# A nanobody against a HEAT repeat domain-containing protein

The target was a HEAT repeat domain-containing protein from a candidate division WOR-3 bacterium: MKISIKTDKETLLKILKDGDINKKMKILNKLGDLSEADKIKILLKILEDNSWYLREQATQELAKFGSRIVPRLKKLCNKGFWFTRAAACRTLGEIGDLEGLSTIITLLLNDTNPTVIKEIKMAIKKMAEKNGDNFFIKLKELKDTLDLKKDIYAVLIECLPAFKEKLKEIFEIG

The starting nanobody, numbered sequentially along its chain, was: QVQLVESGGGLVQVGGSLRLSCVVSGSISSLGNMGWYRQAPGKRREMVADINEEGRKIYAGSVKGRFTISRDNAKKTSYLQMNNVKPEDTGVYYCRLMDDGHYWGQGTQVTVSS

The predicted pose of the binder on its target:
């Protein structure tokens, strides 16, 4: 007897591990049947998938949860493959919570992948746009606590050319 | 303090094989992604291979089919098996650990000679 299709986190995780792209695409239609916690876990796991399309869909859905998922996105920035790190940075930018700023700046200092670096730059721009002066207050705090140097200043000027004078002040460039 | 120490670099003939090892030491709560990167003179440091906590592997296209990454979590060690090496594989090879922090080894020279 087959009256309904069982939808639970463990079934969807198995599809993500073993399924083809068509089966994985169907996961997106089944998220509504899950608890919010399980939905978030599945979406975060989708950010680890090798399909750009699946990661893009998960990014859009994850951003809707706002600041509550920022700690989990910071973990993916630190532990993911380059495509996962890129997607996590993009999602942090869409959320705009400044608690993610230290992570993406630290990643910028250490990452060599051009797609990750591109997404970090876009996320920095979005965070600045969404937070106004609070972005620069946070950046000053991070400059001091992370001992940020002139090489970060050059990248920030590229990302935020309209704020050159604020950046000069923060980094004490004469 | 987390330390990464590479070993196994050196001179290898074209078509030959070399195995690099990276041992992680110090206080770390869990091992994250372990990877191998390389830098040729005048070029950017680029990914060669990565392996995640679950054992999933990815490779740069230029080494796929010739190099194999592996890890031994009990020994806190990653390995890069380099087979059928080419002159363009010459460079300094760095191991990387990505966890809550970002850690690099000091590098080990690999030189491919004909």
């Amino acid at each position: 007897m087959k009256i309904s299709i069982k939808t639970d986190k463990e079934t969807l995780l198995k599809i993500l591990k073993d399924g083809d792209i068509n089966k994985k695409m169907k996961i997106l239609n089944k998220l509504g049947d899950l608890s919010e916690a399980d939905k978030i876990k599945i979406l975060l796991k989708i950010l680890e998938d090798n399909s750009w399309y699946l990661r893009e869909q998960a990014t859009q859905e994850l951003a809707k949860f706002g600041s509550r998922i920022v700690p989990r996105l910071k973990k993916l920035c630190n532990k993911g493959f380059w495509f996962t790190r890129a997607a996590a940075c993009r999602t942090l930018g869409e959320i705009g919570d400044l608690e993610g700023l230290s992570t993406i700046i630290t990643l910028l200092l250490n990452d060599t992948n051009p797609t990750v670096i591109k997404e970090i730059k876009m996320a920095i721009k979005k965070m600045a746009e969404k937070n106004g002066d609070n972005f620069f207050i946070k950046l000053k705090e991070l400059k001091d606590t992370l001992d940020l140097k002139k090489d970060i200043y050059a990248v920030l000027i590229e990302c935020l050319p309209a704020f050159k004078e604020k950046l000069k002040e923060i980094f004490e460039i004469g | 303090q987390v330390q990464l120490v590479e070993s196994g670099g050196g001179l290898v003939q074209v078509g030959g094989s070399l195995r690099l090892s990276c041992v992680v030491s110090g206080s770390i709560s869990s091992l994250g992604n372990m990877g191998w990167y390389r830098q040729a003179p005048g070029k950017r440091r680029e990914m060669v291979a990565d392996i995640n906590e679950e054992g999933r592997k990815i490779y740069a296209g230029s080494v796929k089919g010739r190099f194999t990454i592996s890890r031994d979590n009990a020994k806190k060690t990653s390995y890069l098996q380099m087979n059928n090496v080419k002159p363009e594989d010459t460079g300094v090879y760095y191991c990387r650990l990505m966890d809550d922090g970002h850690y690099w080894g000091q590098g080990t020279q690999v030189t491919v000679s004909s």

All structures and binding changes described here were predicted by computation, and none was measured.

1. The first variant carried H102F in the binder's CDR3, where histidine had hydrogen-bonded to target N78 and rested against N110. Given this substitution, the binder was predicted to bind better, and it became the baseline. The phenyl ring lay against target T106, L107 and N110. Broader nonpolar contact probably outweighed the loss of the hydrogen bond and of a salt bridge between binder D99 and target K79.

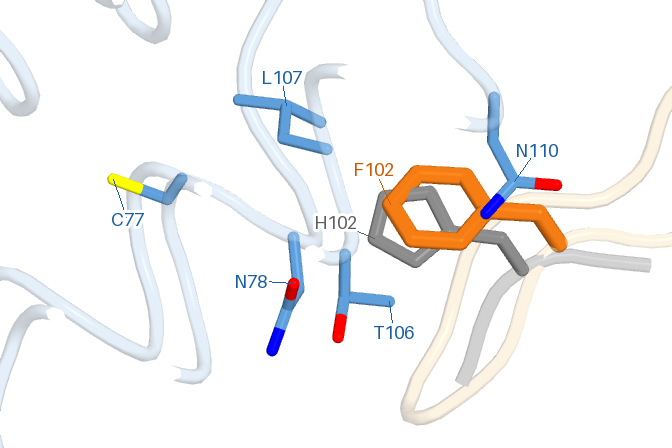
H102F beside target C77, N78, T106, L107 and N110, with the old side chain gray, the new one orange and target residues blue. In every panel, a dashed line is a polar contact in that particular model; some don't hold up in repeat predictions, and the text doesn't count them.

2. S30D+N33L altered CDR1, where S30 had hydrogen-bonded to target K79, and N33 to the backbone of target K79 and G80. Predicted affinity stood far above the baseline's, and both substitutions were kept. L33 packed against target K79 and F81, whereas D30 only grazed K79. The new hydrophobic contact was a plausible cause, although neither substitution was tested alone.

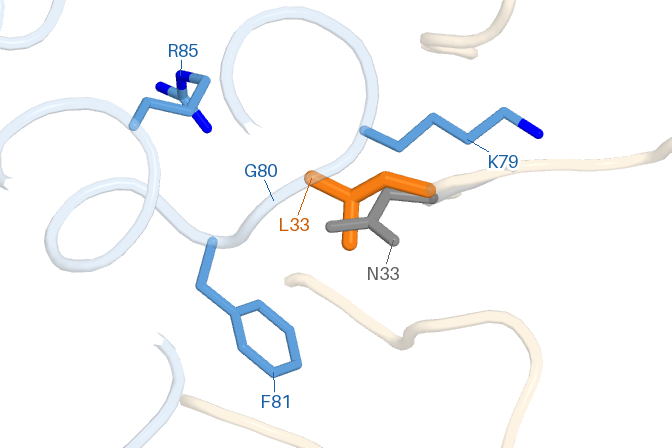
N33L with target K79, G80, F81 and R85.

3. L33Q+I58W+F102Y changed every CDR. Binder L33 had contacted target K79 and F81, I58 had met F81 and F83, and F102 had met L107 and N110. Computed affinity worsened sharply, and the baseline stayed. The variant could not be placed reliably on the target, so contacts offered no explanation. Added polarity or bulk may have spoiled the fit.

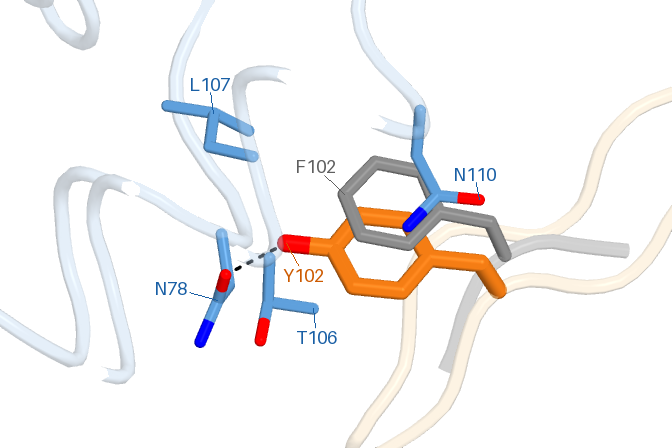
F102Y with target N78, T106, L107 and N110.

4. L33W+N52D replaced the leucine lying against target K79 and F81, and a CDR2 asparagine that also touched F81. With these changes, the binder was expected to bind far worse, and they were dropped. No dependable binding geometry emerged. A bulky indole or a new charge beside target F81 could have been responsible.

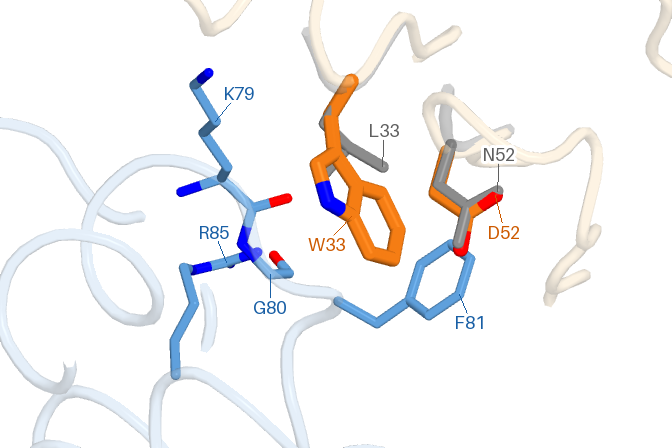
L33W+N52D laid onto the earlier design's pose, with target K79, G80, F81 and R85.

5. I58L moved a branch in the CDR2 side chain that rested on target F81 and F83. Modelled affinity was about level with the baseline, which was retained. Leucine reached the same rings, suggesting that either aliphatic shape suited this aromatic patch.

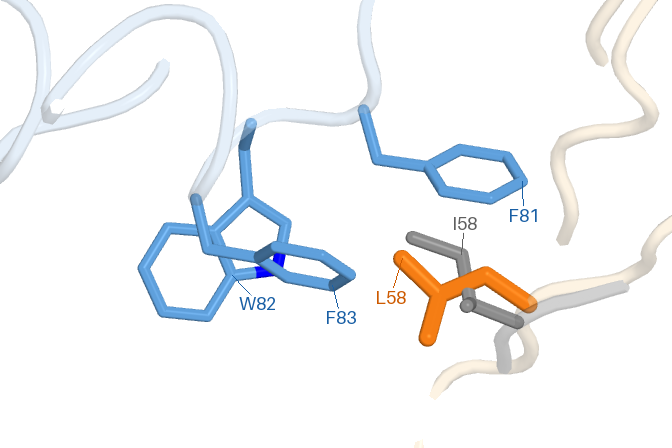
I58L with target F81, W82 and F83.

6. Next came F102E, replacing the ring that lay against target L107 and N110. Predicted affinity fell steeply, and phenylalanine stayed. Glutamate made only glancing contact with target N110. It probably sacrificed nonpolar packing while bringing a strongly hydrated carboxylate to a surface that offered little in return.

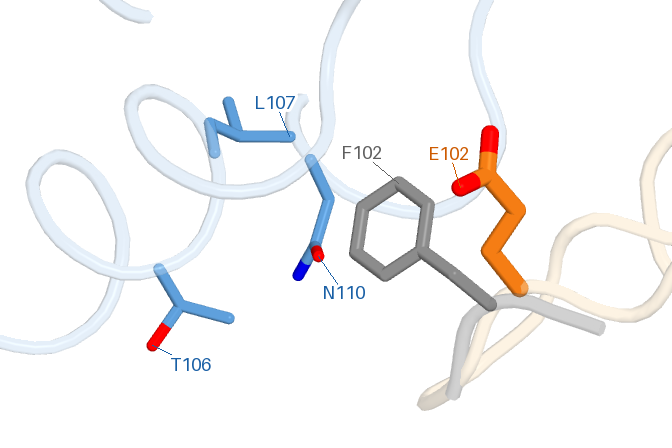
F102E with target T106, L107 and N110.

7. N52Q lengthened the CDR2 amide that touched target F81. So modified, the binder was predicted to bind worse, and the variant was set aside. Glutamine still met F81, and binder F102 regained contact with target T106, but salt bridges from binder E53 and E54 to target K79 and K45, respectively, disappeared. The extra methylene may have displaced the loop.

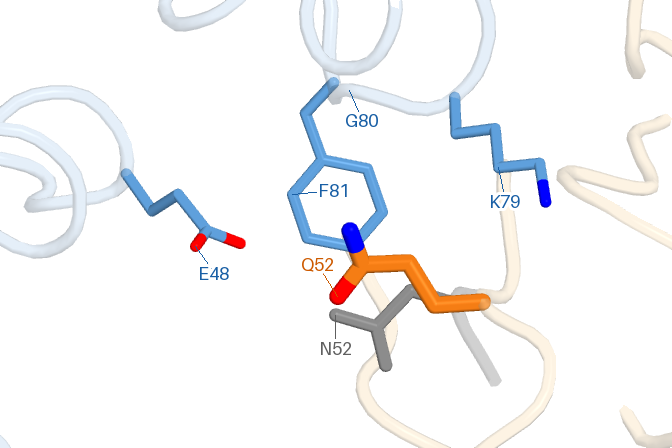
N52Q with target E48, K79, G80 and F81.

8. M98L exchanged a CDR3 methionine that leaned on target N78 and R85. Computed affinity stood close to the baseline's, and methionine was retained. Leucine preserved those contacts and also reached target K79. A similarly sized hydrophobic residue apparently served equally well, with no evident benefit from the added contact.

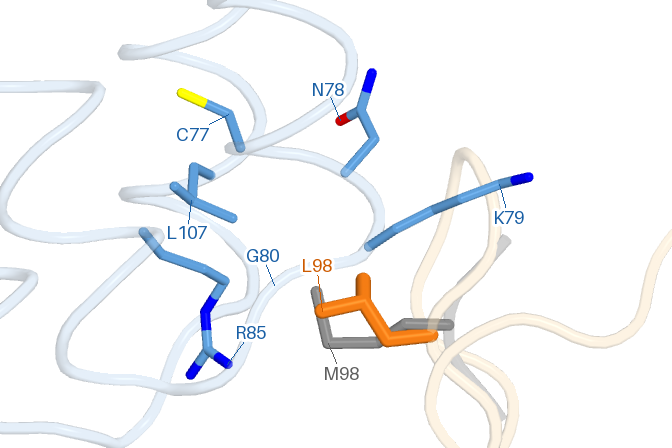
M98L with target C77, N78, K79, G80, R85 and L107.

9. E53D shortened the CDR2 side chain that formed a salt bridge with target K79. Predicted affinity was essentially maintained, and the baseline was unchanged. Aspartate made no lasting contact with the target. The bridge therefore seemed to contribute little, and its loss alone was unlikely to explain the N52Q result.

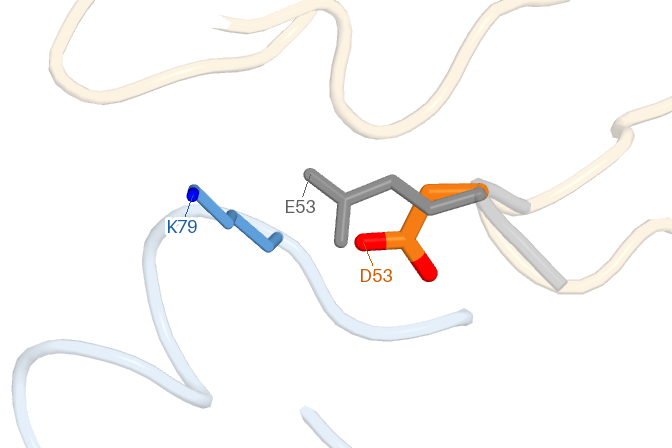
E53D with target K79.

10. I58W+M98N+D99H spanned CDR2 and CDR3. Binder I58 had touched target F81 and F83, M98 had touched N78 and R85, and D99 was again paired with target K79 in this baseline. Given all three substitutions, the binder was expected to bind worse, and none was kept. W58 added contact with target N50, N98 hydrogen-bonded to the backbone of target N78 but left R85, and H99 touched target K79 without a salt bridge. The new interactions apparently failed to repay those lost, though no single substitution could be blamed.

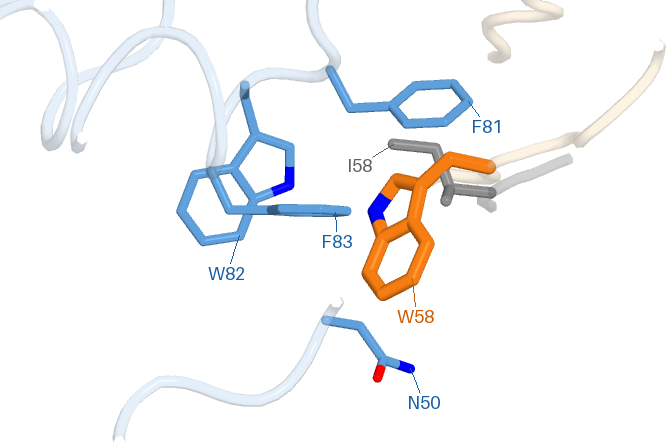
I58W with target N50, F81, W82 and F83.

11. R56H+I58M altered CDR2. R56 had hydrogen-bonded to target N50 and the E48 backbone while lying against F81, and I58 had contacted target F81 and F83. Modelled affinity came out far below the baseline's, and the pair was discarded. Both new residues preserved the aromatic contacts, but H56 made neither hydrogen bond. Losing arginine's long reach was the likelier cause, although methionine may have contributed.

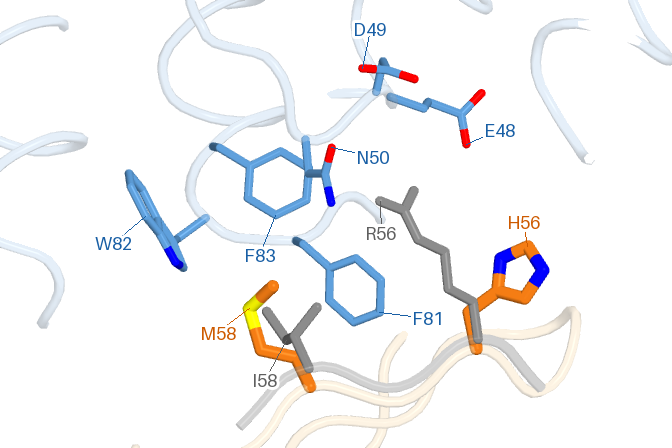
R56H+I58M with target E48, D49, N50, F81, W82 and F83.

12. D50E extended a CDR2 aspartate that sat against target F81. Computed affinity worsened, so aspartate remained. Glutamate kept that contact and formed a salt bridge with target R85, while binder R96 gained a hydrogen bond to the backbone of target N110. These contacts did not explain the decline. Confining and desolvating the longer side chain may have cost more than they returned.

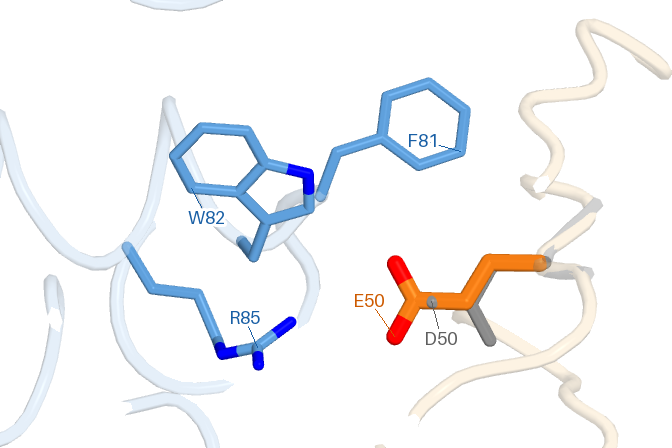
D50E with target F81, W82 and R85.

13. I58L+D99N+D100G revisited the isoleucine against target F81 and F83 and removed two CDR3 charges. Binder D99 had paired with target K79, while D100 had no stable partner on the target. With this combination, the binder was predicted to bind better, and it became the baseline. L58 held the same rings, N99 brushed target N78 and K79, and G100 brushed N78 and T106. Binder F102 regained target T106, while M98 lost target N78. Since I58L alone had been neutral, the gain probably involved the CDR3 pair, perhaps through reduced charge or a more adaptable backbone.

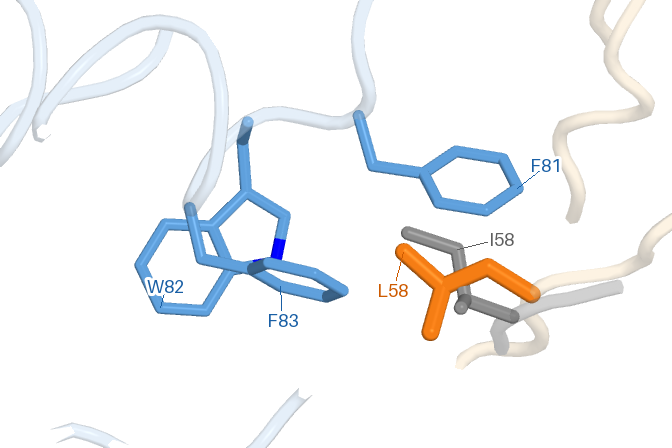
I58L with target F81, W82 and F83.

14. R56I+M98Q+F102T replaced the arginine that engaged target F81 and the E48 backbone, the methionine against target R85, and the phenylalanine against target T106, L107 and N110. Predicted affinity stood far below that of the new baseline, which was retained. I56 kept target F81 but lost the hydrogen bond, Q98 still met target R85, and T102 traded the ring's packing for a hydrogen bond to the target's N110 backbone. Binder L33 also lost target K79. Several losses probably acted together.

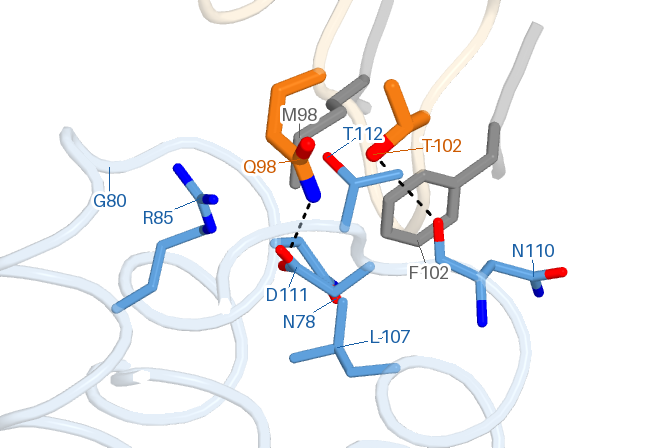
M98Q+F102T with target N78, G80, R85, L107, N110, D111 and T112.

15. G32K+R56I changed a CDR1 glycine that skimmed target K79, along with the arginine bound to target F81 and the E48 backbone. Modelled affinity dropped greatly, and neither substitution was kept. K32 lay against target K79, and I56 again lacked the hydrogen bond. A salt bridge that binder D30 had by then formed with K79 vanished, and CDR3 contacts shifted. Repulsion between the lysines and loss of the arginine were both plausible causes.

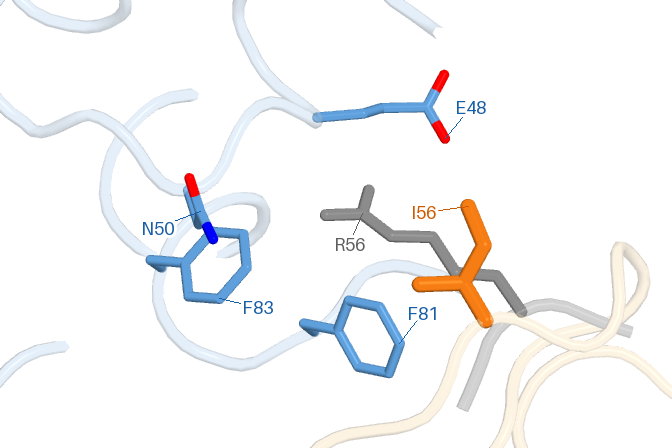
R56I with target E48, N50, F81 and F83.

16. F102H restored the original histidine where phenylalanine had covered target T106, L107 and N110. Given this reversion, the binder was expected to bind about as well, and the baseline stayed. Histidine packed only against target N110, but binder R96 recovered its hydrogen bond to that residue's backbone, possibly compensating. Phenylalanine's early advantage thus seemed to depend on the surrounding sequence.

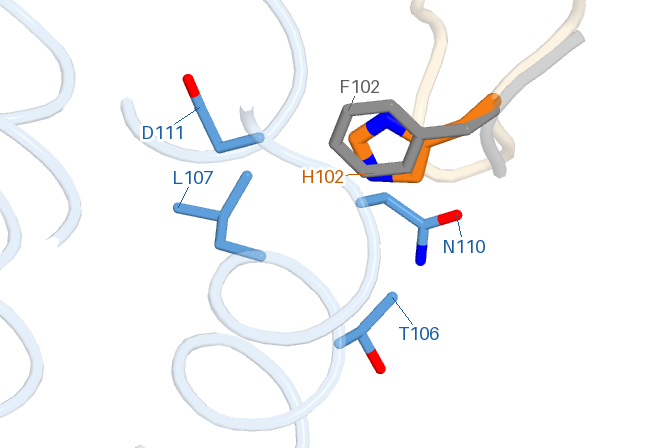
F102H with target T106, L107, N110 and D111.

The best design was variant 13, which carried S30D+N33L+I58L+D99N+D100G+H102F. It had a confidently modelled interface and was predicted to bind far better than the starting nanobody.

Its sequence was: QVQLVESGGGLVQVGGSLRLSCVVSGSISDLGLMGWYRQAPGKRREMVADINEEGRKLYAGSVKGRFTISRDNAKKTSYLQMNNVKPEDTGVYYCRLMNGGFYWGQGTQVTVSS

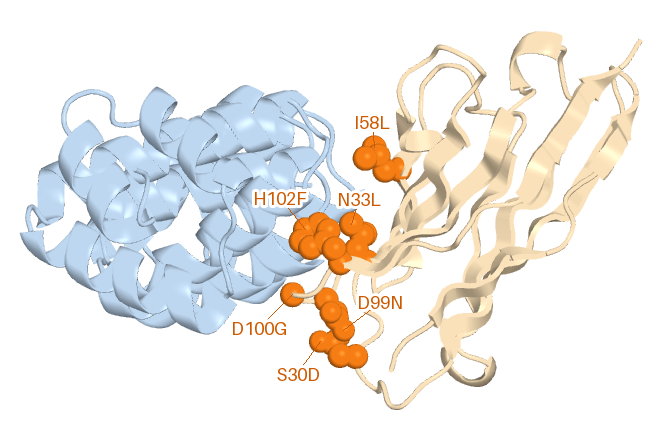
The whole final complex, with the target pale blue, the binder pale orange and side chains that differ from the start as orange spheres.

The predictions favored a binder that surrounded target F81 with L33, D50, N52, R56 and L58. Leucine at binder position 33 came with the largest gain, together with D30, which ultimately paired with target K79. Positions 50 and 52 preferred their short polar side chains, and position 58 accepted leucine or isoleucine. Arginine appeared important at 56, where it reached the backbone of target E48: every variant lacking it fared far worse, though each carried other substitutions.

In CDR3, the predictions favored methionine or leucine at 98 against target R85, uncharged asparagine and glycine at 99 and 100, and phenylalanine, or histidine in the final context, at 102 beside target N110. They argued against lengthening binder residues 50 or 52 and against glutamate at 102. Less certainly, because these appeared only in combinations, they also disfavored tryptophan at 33 or 58 and a binder lysine beside target K79.